The starting design was a helical minibinder of 88 residues that lay against one face of its target, the lipocalin-like domain-containing protein from Phocaeicola. Helix 4 made most of the contacts and helix 1 lay alongside it. Every structure and score here was computed by a structure prediction model, and no experiment has tested any of them.

Target sequence: MKKLKIKTYIKLLIILLLINGCEKAPMNNQIEGMWKLEEYTTHEDQITHTCERIYYSIQLWMVEIAEKQGPHGYKSSIGRFIYEENTNKIIMKDFYYRSWTTDNKEATIIEDLKPYGLNNLESIFEIIDINKNNLVLRSDYATLRFTRF
Starting design: DPEKRKRYDKMFEAFQKFSENIRKNGNPDGFKFDPNNPDQREFAEMMEEEDDPEMQKEFREAVKKGGKAMDEFMMRMYSRLQDYFFAQ

Structure prediction before any mutation:
Amino acid sequence: MKKLKIKTYIKLLIILLLINGCEKAPMNNQIEGMWKLEEYTTHEDQITHTCERIYYSIQLWMVEIAEKQGPHGYKSSIGRFIYEENTNKIIMKDFYYRSWTTDNKEATIIEDLKPYGLNNLESIFEIIDINKNNLVLRSDYATLRFTRF
Amino acid sequence: DPEKRKRYDKMFEAFQKFSENIRKNGNPDGFKFDPNNPDQREFAEMMEEEDDPEMQKEFREAVKKGGKAMDEFMMRMYSRLQDYFFAQ
């Protein structure tokens, strides 16, 4: 009886540790990675803006937006990436200009976010479609269409 | 330069293993470096062999601070690896 109760308590303790260690998983390997922004369609006027060499990189709880060897000279920014599982929404916020040091984090102004299809300092997206090679995100401002790089 | 390519490939592999380890331990309040974890130790050893002292300093600061500082370092590292790829 004591041996059976002890084994039962050990199993319950293991289950409790698993439950207590269960944080919101970061997005699985479907959404993490480097995504090329092919276009975004602004909802107000239904105009589709074709993008050239614009990339979103999503890793862990971070997102980077950058132009990679493109013609425009757009500034790169890093921000927080949050997946809200309950509502199936993505939040991108707290963007600052990318630098190679942590000594000076300058908040990105909205004008420098707009070339990336963002119109707010905090952007909230619904996931419209996601598969191995495609990602479609919809905010109140625009629908962004990506291919995996 | 083949030797630089070989070092890049090793760094990228170690980075991916480290990123996966952080993902599996998923802690939105902050990641704490564990030197007893084989994948984390492997990445730290690769960073100590790196010829870039500013990158080594940045990594050591991220390990010391943990949490958001490590997340930010990992994104900067990912960006560096991407930039190397595009420069080829």

In the starting design, binder M75 sat near the middle of the helix 4 contact, against target Q59, M62, V63, E64 and I78. Towards the end of that helix, binder F86 lay among target M34, Y55, K68, Q69 and F149. Salt bridges surrounded these contacts: binder D71 with target R80, E72 with K105, D83 with K68 and R98, and, from helix 1, R23 with E32. Each mutant below was built on the baseline, meaning the best design up to that point. A mutant that scored above it became the new baseline; otherwise its edits were dropped.

The first mutant carried S19N + M74R + S79P. It scored far below the baseline, and the model could not place it with confidence. S19 had sat at the edge of the contact, M74 against target L60, and S79 within hydrogen-bonding reach of target E64 and R98. Proline tends to break helices, so S79P may have disturbed helix 4.

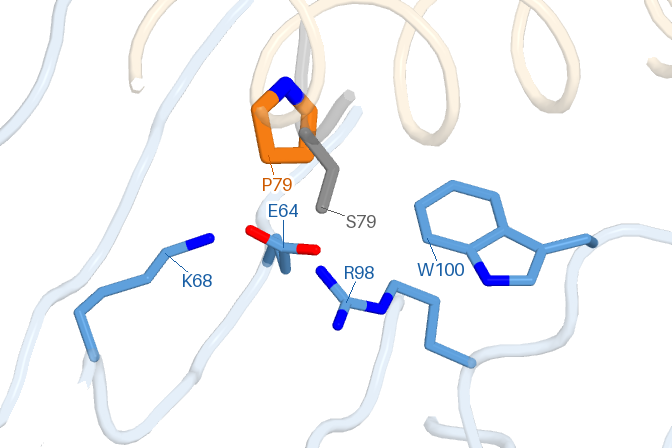
Close-up of S79P laid onto the earlier pose, with the old side chain gray, the new one orange, and target E64, K68, R98 and W100 blue. Each close-up shows one of several predicted models, with close polar atoms joined by dashes; some don't hold up in repeat predictions, and the text doesn't count them.

Next came M75Q + Y78F + R80N, all on helix 4. This mutant was far inferior by the score, again without a trustworthy placement. M75 had touched five target residues, Y78 had packed on target S57 and Q59, and R80 on target W100. One possible cause is that glutamine put a polar group where methionine had met target M62, V63 and I78.

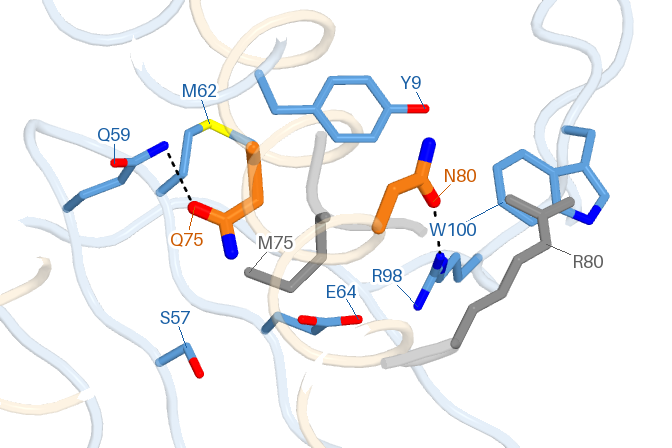
Close-up of M75Q and R80N with target Y9, S57, Q59, M62, E64, R98 and W100.

D71I + E72M + A87S followed. The score barely moved, so the trio is predicted to be harmless, and the baseline stayed. I71 lost the salt bridge to target R80 but packed on target L60, W61 and M62; M72 lost the one to target K105 and kept M62. Greasy contact may have made up for the lost charge pairs. S87, like A87, stayed at the fringe.

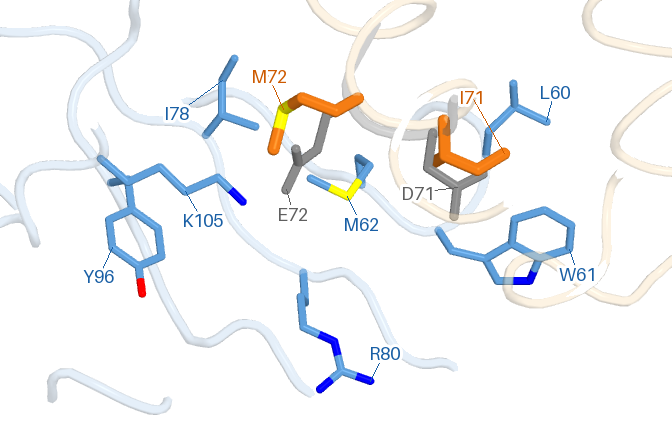
Close-up of D71I and E72M with target L60, W61, M62, I78, R80, Y96 and K105.

I22V + K68Y + M75K scored below the baseline. K75 gained a salt bridge to target E64 and hydrogen bonds to S57 and Q59, while Y68 packed on target R80. V22, however, lost most of I22's contact with target L60 and W61, and the pose shifted. The shorter side chain at 22 may have cost more than the new polar contacts returned.

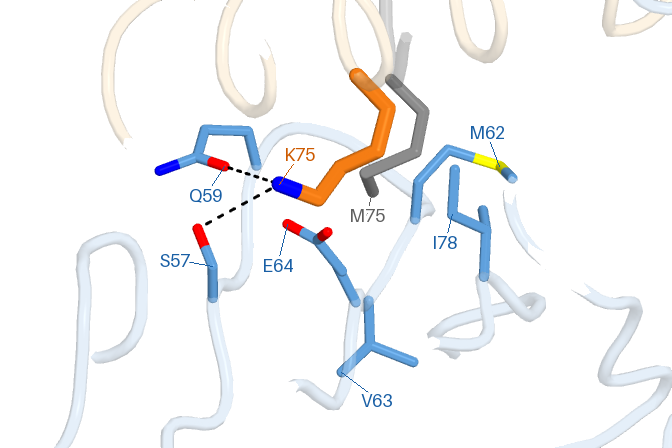
Close-up of M75K, the old binder laid onto the new pose, with target S57, Q59, M62, V63, E64 and I78.

The mutant I22L + M75V + D83E was far below the baseline, and its placement could not be trusted. All three edits were conservative: two swapped one greasy side chain for another, and D83E kept the negative charge that had faced target K68 and R98. The contacts do not explain so large a drop.

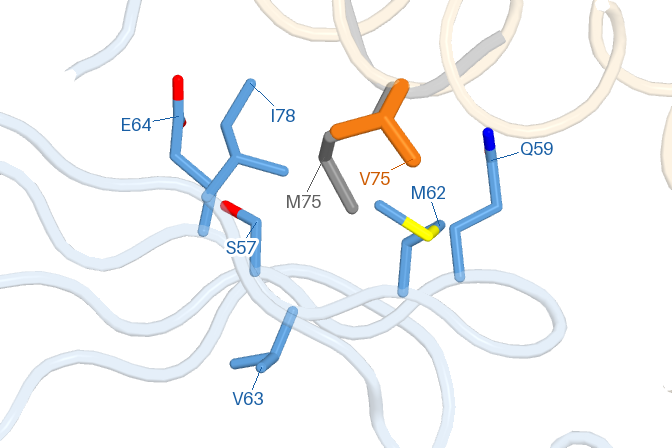
Close-up of M75V laid onto the earlier pose, with target S57, Q59, M62, V63, E64 and I78.

With E58R + K68R + M75K, the score also fell far below the baseline, and no reliable pose emerged. E58 on helix 3 and K68 on helix 4 had made only marginal contact, with target W100 and R80 respectively, so M75 was the main contact altered. Why this mutant fared worse than the earlier one with K75 is unclear.

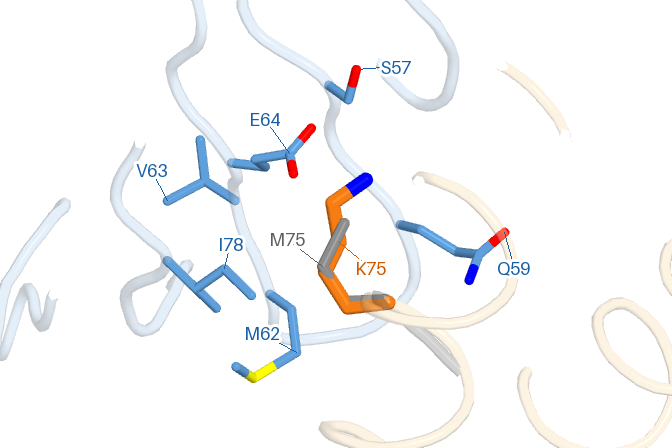
Close-up of M75K laid onto the earlier pose, with target S57, Q59, M62, V63, E64 and I78.

R76M + Y78P + F86W is predicted to be very harmful, with no dependable placement. R76 had hydrogen-bonded to the backbone of target S99, Y78 had packed on S57 and Q59, and F86 had filled the area around target M34 and F149. Proline, now at 78, may again have disrupted helix 4.

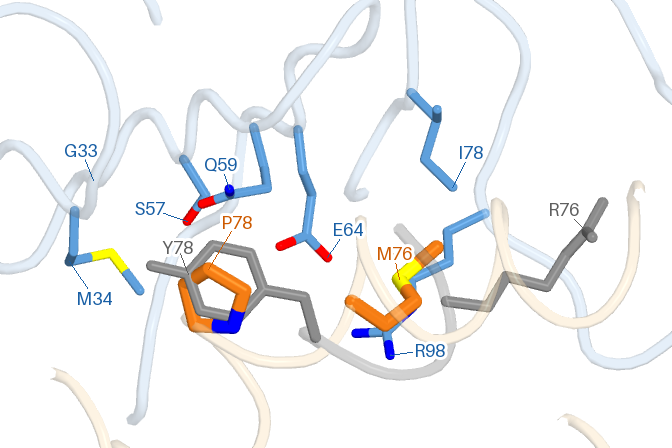
Close-up of R76M and Y78P with target G33, M34, S57, Q59, E64, I78 and R98.

N25H + M75Y + Y78N was another mutant on the same baseline. It scored far below, and the model found no convincing pose. N25 had made no lasting contact with the target, so the changes that mattered were probably on helix 4. Tyrosine may have been too bulky for the place where M75 had met five target residues.

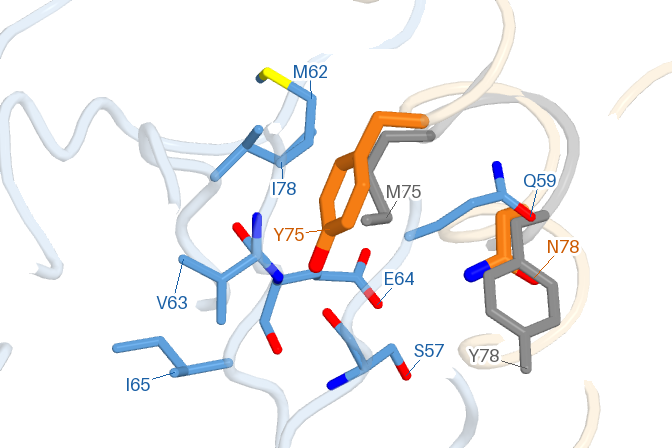
Close-up of M75Y and Y78N laid onto the earlier pose, with target S57, Q59, M62, V63, E64, I65 and I78.

K68W + E72W + Q82F put three large aromatics on helix 4. By the score it was far inferior, and its pose was unreliable. E72 had paired with target K105, and Q82 had hydrogen-bonded to target S57 and K68. So much added bulk may have been hard to fit at once.

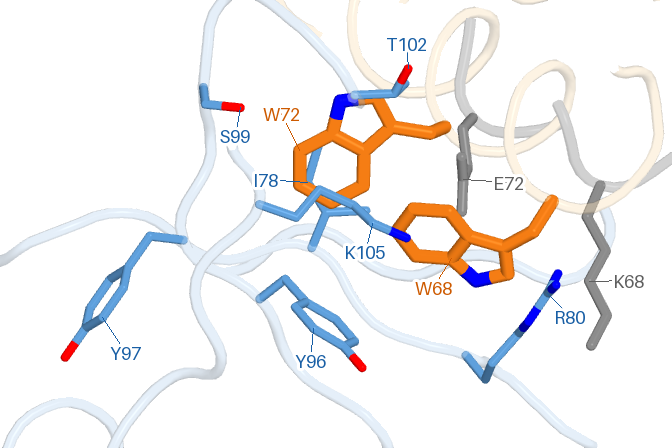
Close-up of E72W and K68W with target I78, R80, Y96, Y97, S99, T102 and K105.

E58S + A69K + R76E scored far above the baseline and became the new one. S58 hydrogen-bonded to the backbone of target W100, K69 did the same at T102, and E76 packed on target I78, R98, S99 and W100 while keeping the bond to the S99 backbone. The pose shifted, bringing binder E54, M55 and F73 onto W100, though E72 lost its salt bridge. A negative charge beside target R98 is a likely benefit, but the three edits were not separated.

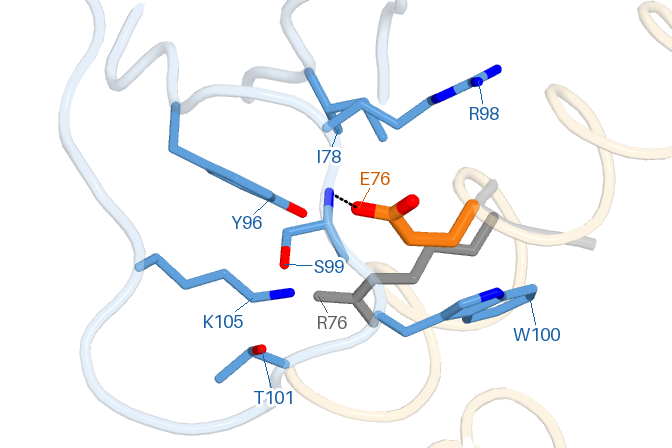
Close-up of R76E with target I78, Y96, R98, S99, W100, T101 and K105.

On that baseline, K68W + M75A + Y78R was tried. It scored far below. W68 packed on target W61, M62 and R80, and R78 hydrogen-bonded to Q59, but A75 kept only M62 and I78 of M75's contacts. The pose also shifted, and binder D71 lost its salt bridge to target R80. An unpaired charge beside W61 and M62 may have hurt.

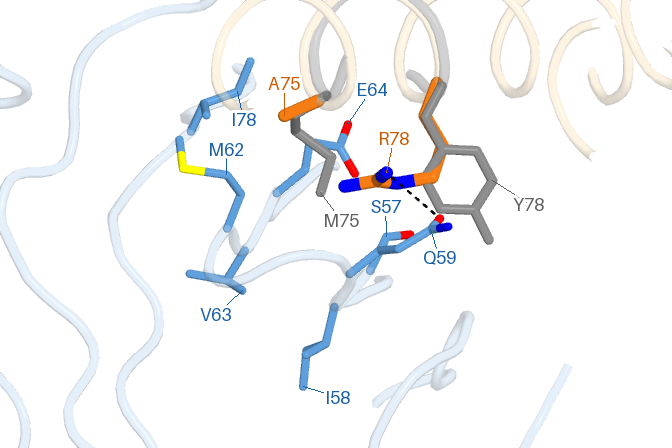
Close-up of M75A and Y78R with target S57, I58, Q59, M62, V63, E64 and I78.

D71L + Y78R + S79A scored above the baseline and replaced it. L71 kept the packing on target W61 and M62 without the salt bridge to R80. R78 added a hydrogen bond to Q59, and A79 packed on E64 and R98 in place of S79's hydrogen bonds. Leucine probably suits the greasy W61 and M62 better than aspartate did, though the edits came together.

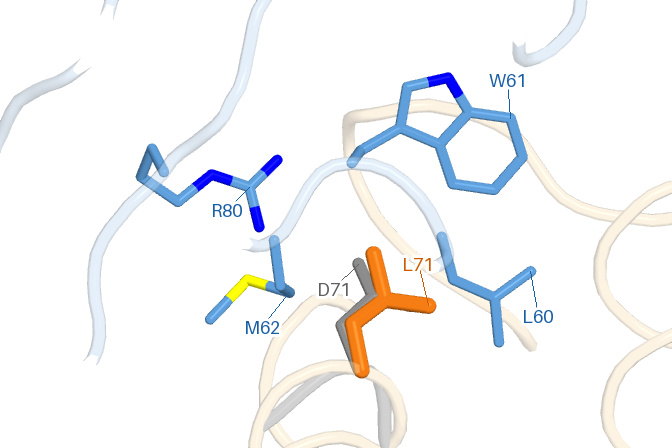
Close-up of D71L with target L60, W61, M62 and R80.

N27I + S58K + K65R was far inferior to this baseline by the score. I27 packed on target W61, and K58 hydrogen-bonded to the backbone of S99 instead of W100. R65 kept its positive charge, yet in the shifted pose it lost K65's packing on target T102 and salt bridge to D103. That lost charge pair may be part of the cost.

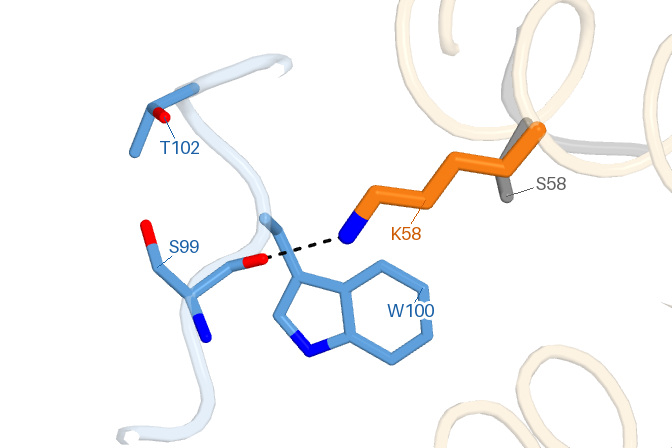
Close-up of S58K, the old binder laid onto the new pose, with target S99, W100 and T102.

K69M + E72A + R78V is predicted to be very harmful. M69 still touched target T102 but lost the backbone hydrogen bond there and the salt bridge to D103. A72 nearly lost target M62 and Y96, and V78 gave up the hydrogen bond to Q59. Methionine has no charge to pair with D103, which probably contributed.

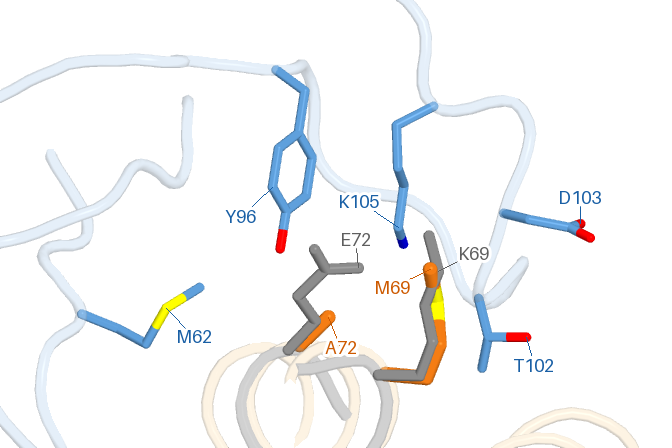
Close-up of E72A and K69M, the old binder laid onto the new pose, with target M62, Y96, T102, D103 and K105.

With R23S + E72Y + R78L, the score dropped far below the baseline. S23 lost the salt bridge to target E32, and L78 lost the hydrogen bond to Q59 but still packed there. Y72 actually touched more of the target, adding I78 and K105. The loss at 23 is a plausible cause, since serine is short and uncharged.

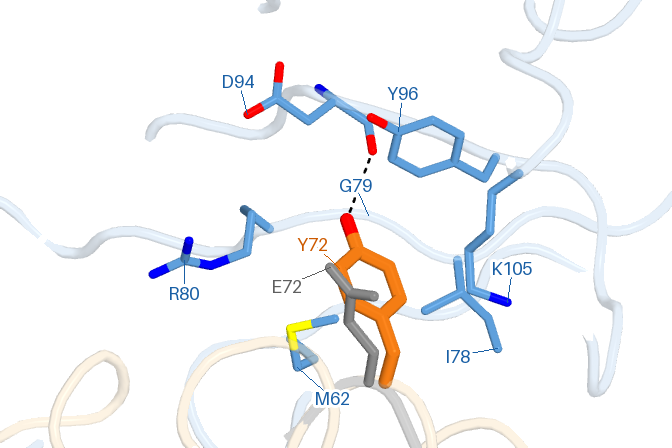
Close-up of E72Y, the old binder laid onto the new pose, with target M62, I78, G79, R80, D94, Y96 and K105.

E61A + K68V + E72Q scored below the baseline, though not by a large margin. A61 still packed on target T102 and V68 on R80, while Q72 kept Y96 but lost M62. Nearby, the unedited K69 lost its salt bridge to target D103, which may account for some of the drop.

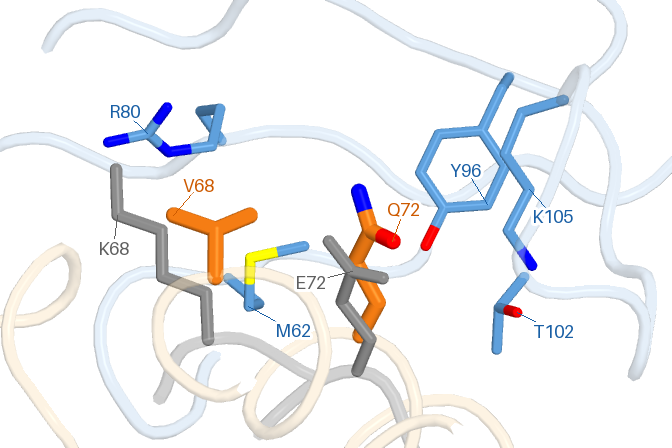
Close-up of E72Q and K68V with target M62, R80, Y96, T102 and K105.

E76R + R78Y + F86V came next and scored far below the baseline. R76 lost the salt bridge to target R98 and the packing on I78. Y78 packed on G33, S57 and Q59 without R78's hydrogen bond, and V86 kept most of F86's contacts. Placing a positive charge near R98 is the likeliest fault.

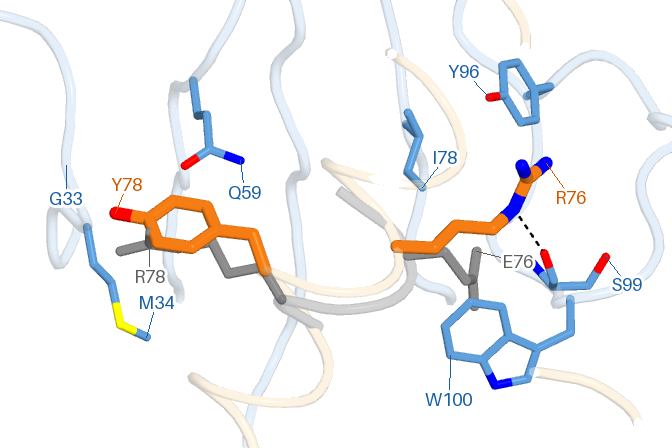
Close-up of E76R and R78Y with target G33, M34, Q59, I78, Y96, S99 and W100.

F15Y + K68W + M75A scored above the baseline and took its place. Y15 on helix 1 gained a hydrogen bond to target Q59, W68 packed on W61, M62 and R80, and A75 kept only M62 and I78. W68 may have helped by replacing a positive charge near target R80 with a broad aromatic surface. Two of these edits had failed earlier alongside D71, so their value seems to depend on their surroundings.

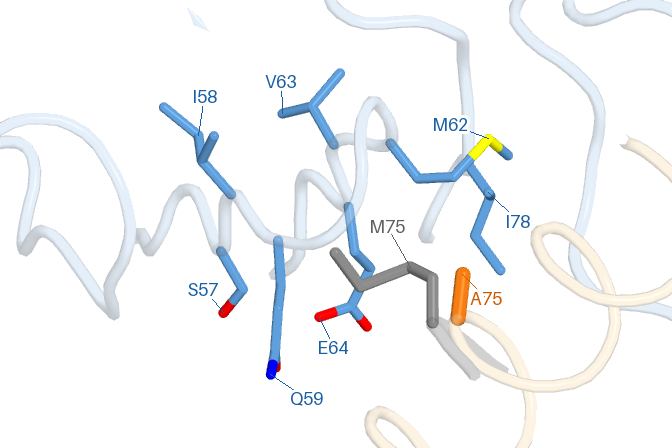
Close-up of M75A with target S57, I58, Q59, M62, V63, E64 and I78.

M55V + F86A + A87S left the score about level, so the baseline stayed. V55 still packed on target W100. A86 lost M34, Y55 and F149, though its backbone hydrogen-bonded to R53, and the backbone of S87 bonded to Q69. Y15 lost its bond to Q59. New contacts may have offset the losses.

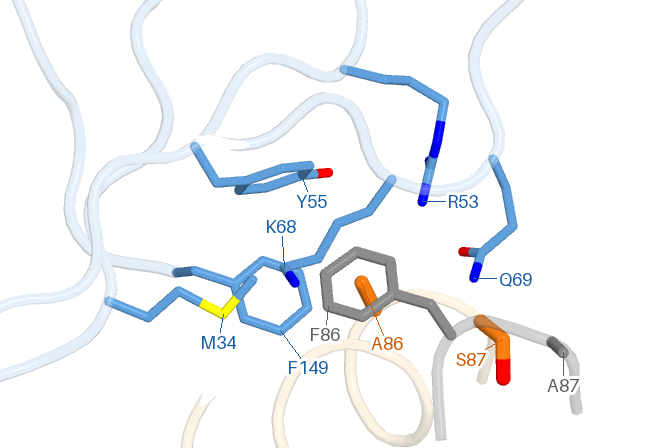
Close-up of F86A and A87S with target M34, R53, Y55, K68, Q69 and F149.

The best design overall was therefore the F15Y + K68W + M75A mutant, which also carried E58S, A69K, R76E, D71L, Y78R and S79A. It scored far above the starting design, and its predicted interface was confident.

Final design: DPEKRKRYDKMFEAYQKFSENIRKNGNPDGFKFDPNNPDQREFAEMMEEEDDPEMQKSFREAVKKGGWKMLEFMAEMRARLQDYFFAQ

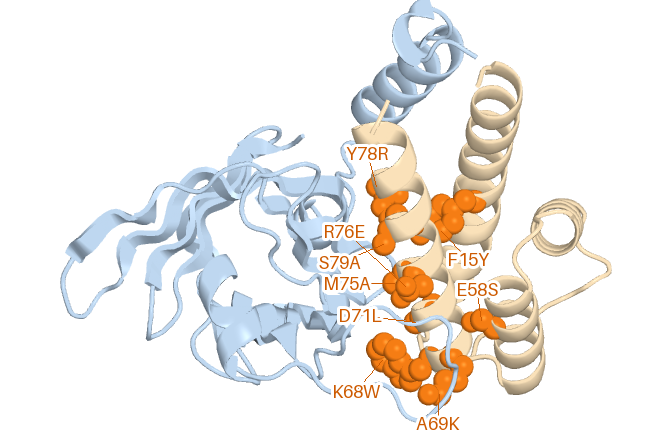
The whole final complex, target pale blue and binder pale orange, with the side chains that differ from the start shown as orange spheres.

For this target, the predictions favor a helix 4 that matches charge at its edges and stays greasy where it meets W61 and M62. Binder position 76 wants an acid near target R98: gaining glutamate accompanied a large rise, and reverting to arginine a large fall. Position 69 wants a lysine for D103 and the T102 backbone, and K65 and R23 are best kept for D103 and E32. Position 71 suits leucine, while isoleucine was merely harmless. Tryptophan at 68 and alanine at 75 are favored together with L71, but not in the earlier setting with D71. At 75, glutamine, lysine, valine and tyrosine all appeared in mutants that scored lower. Arginine at 78 is the best choice so far for target Q59, and small S58 suits W100. F86 looks less essential than its many contacts suggest, since alanine there came at no clear cost. What to avoid is proline in helix 4, a positive charge at 76, and loss of the charge at 69. Nearly all of this rests on edits made in threes, so single edits at 76, 69 and 71 would be the most useful next check.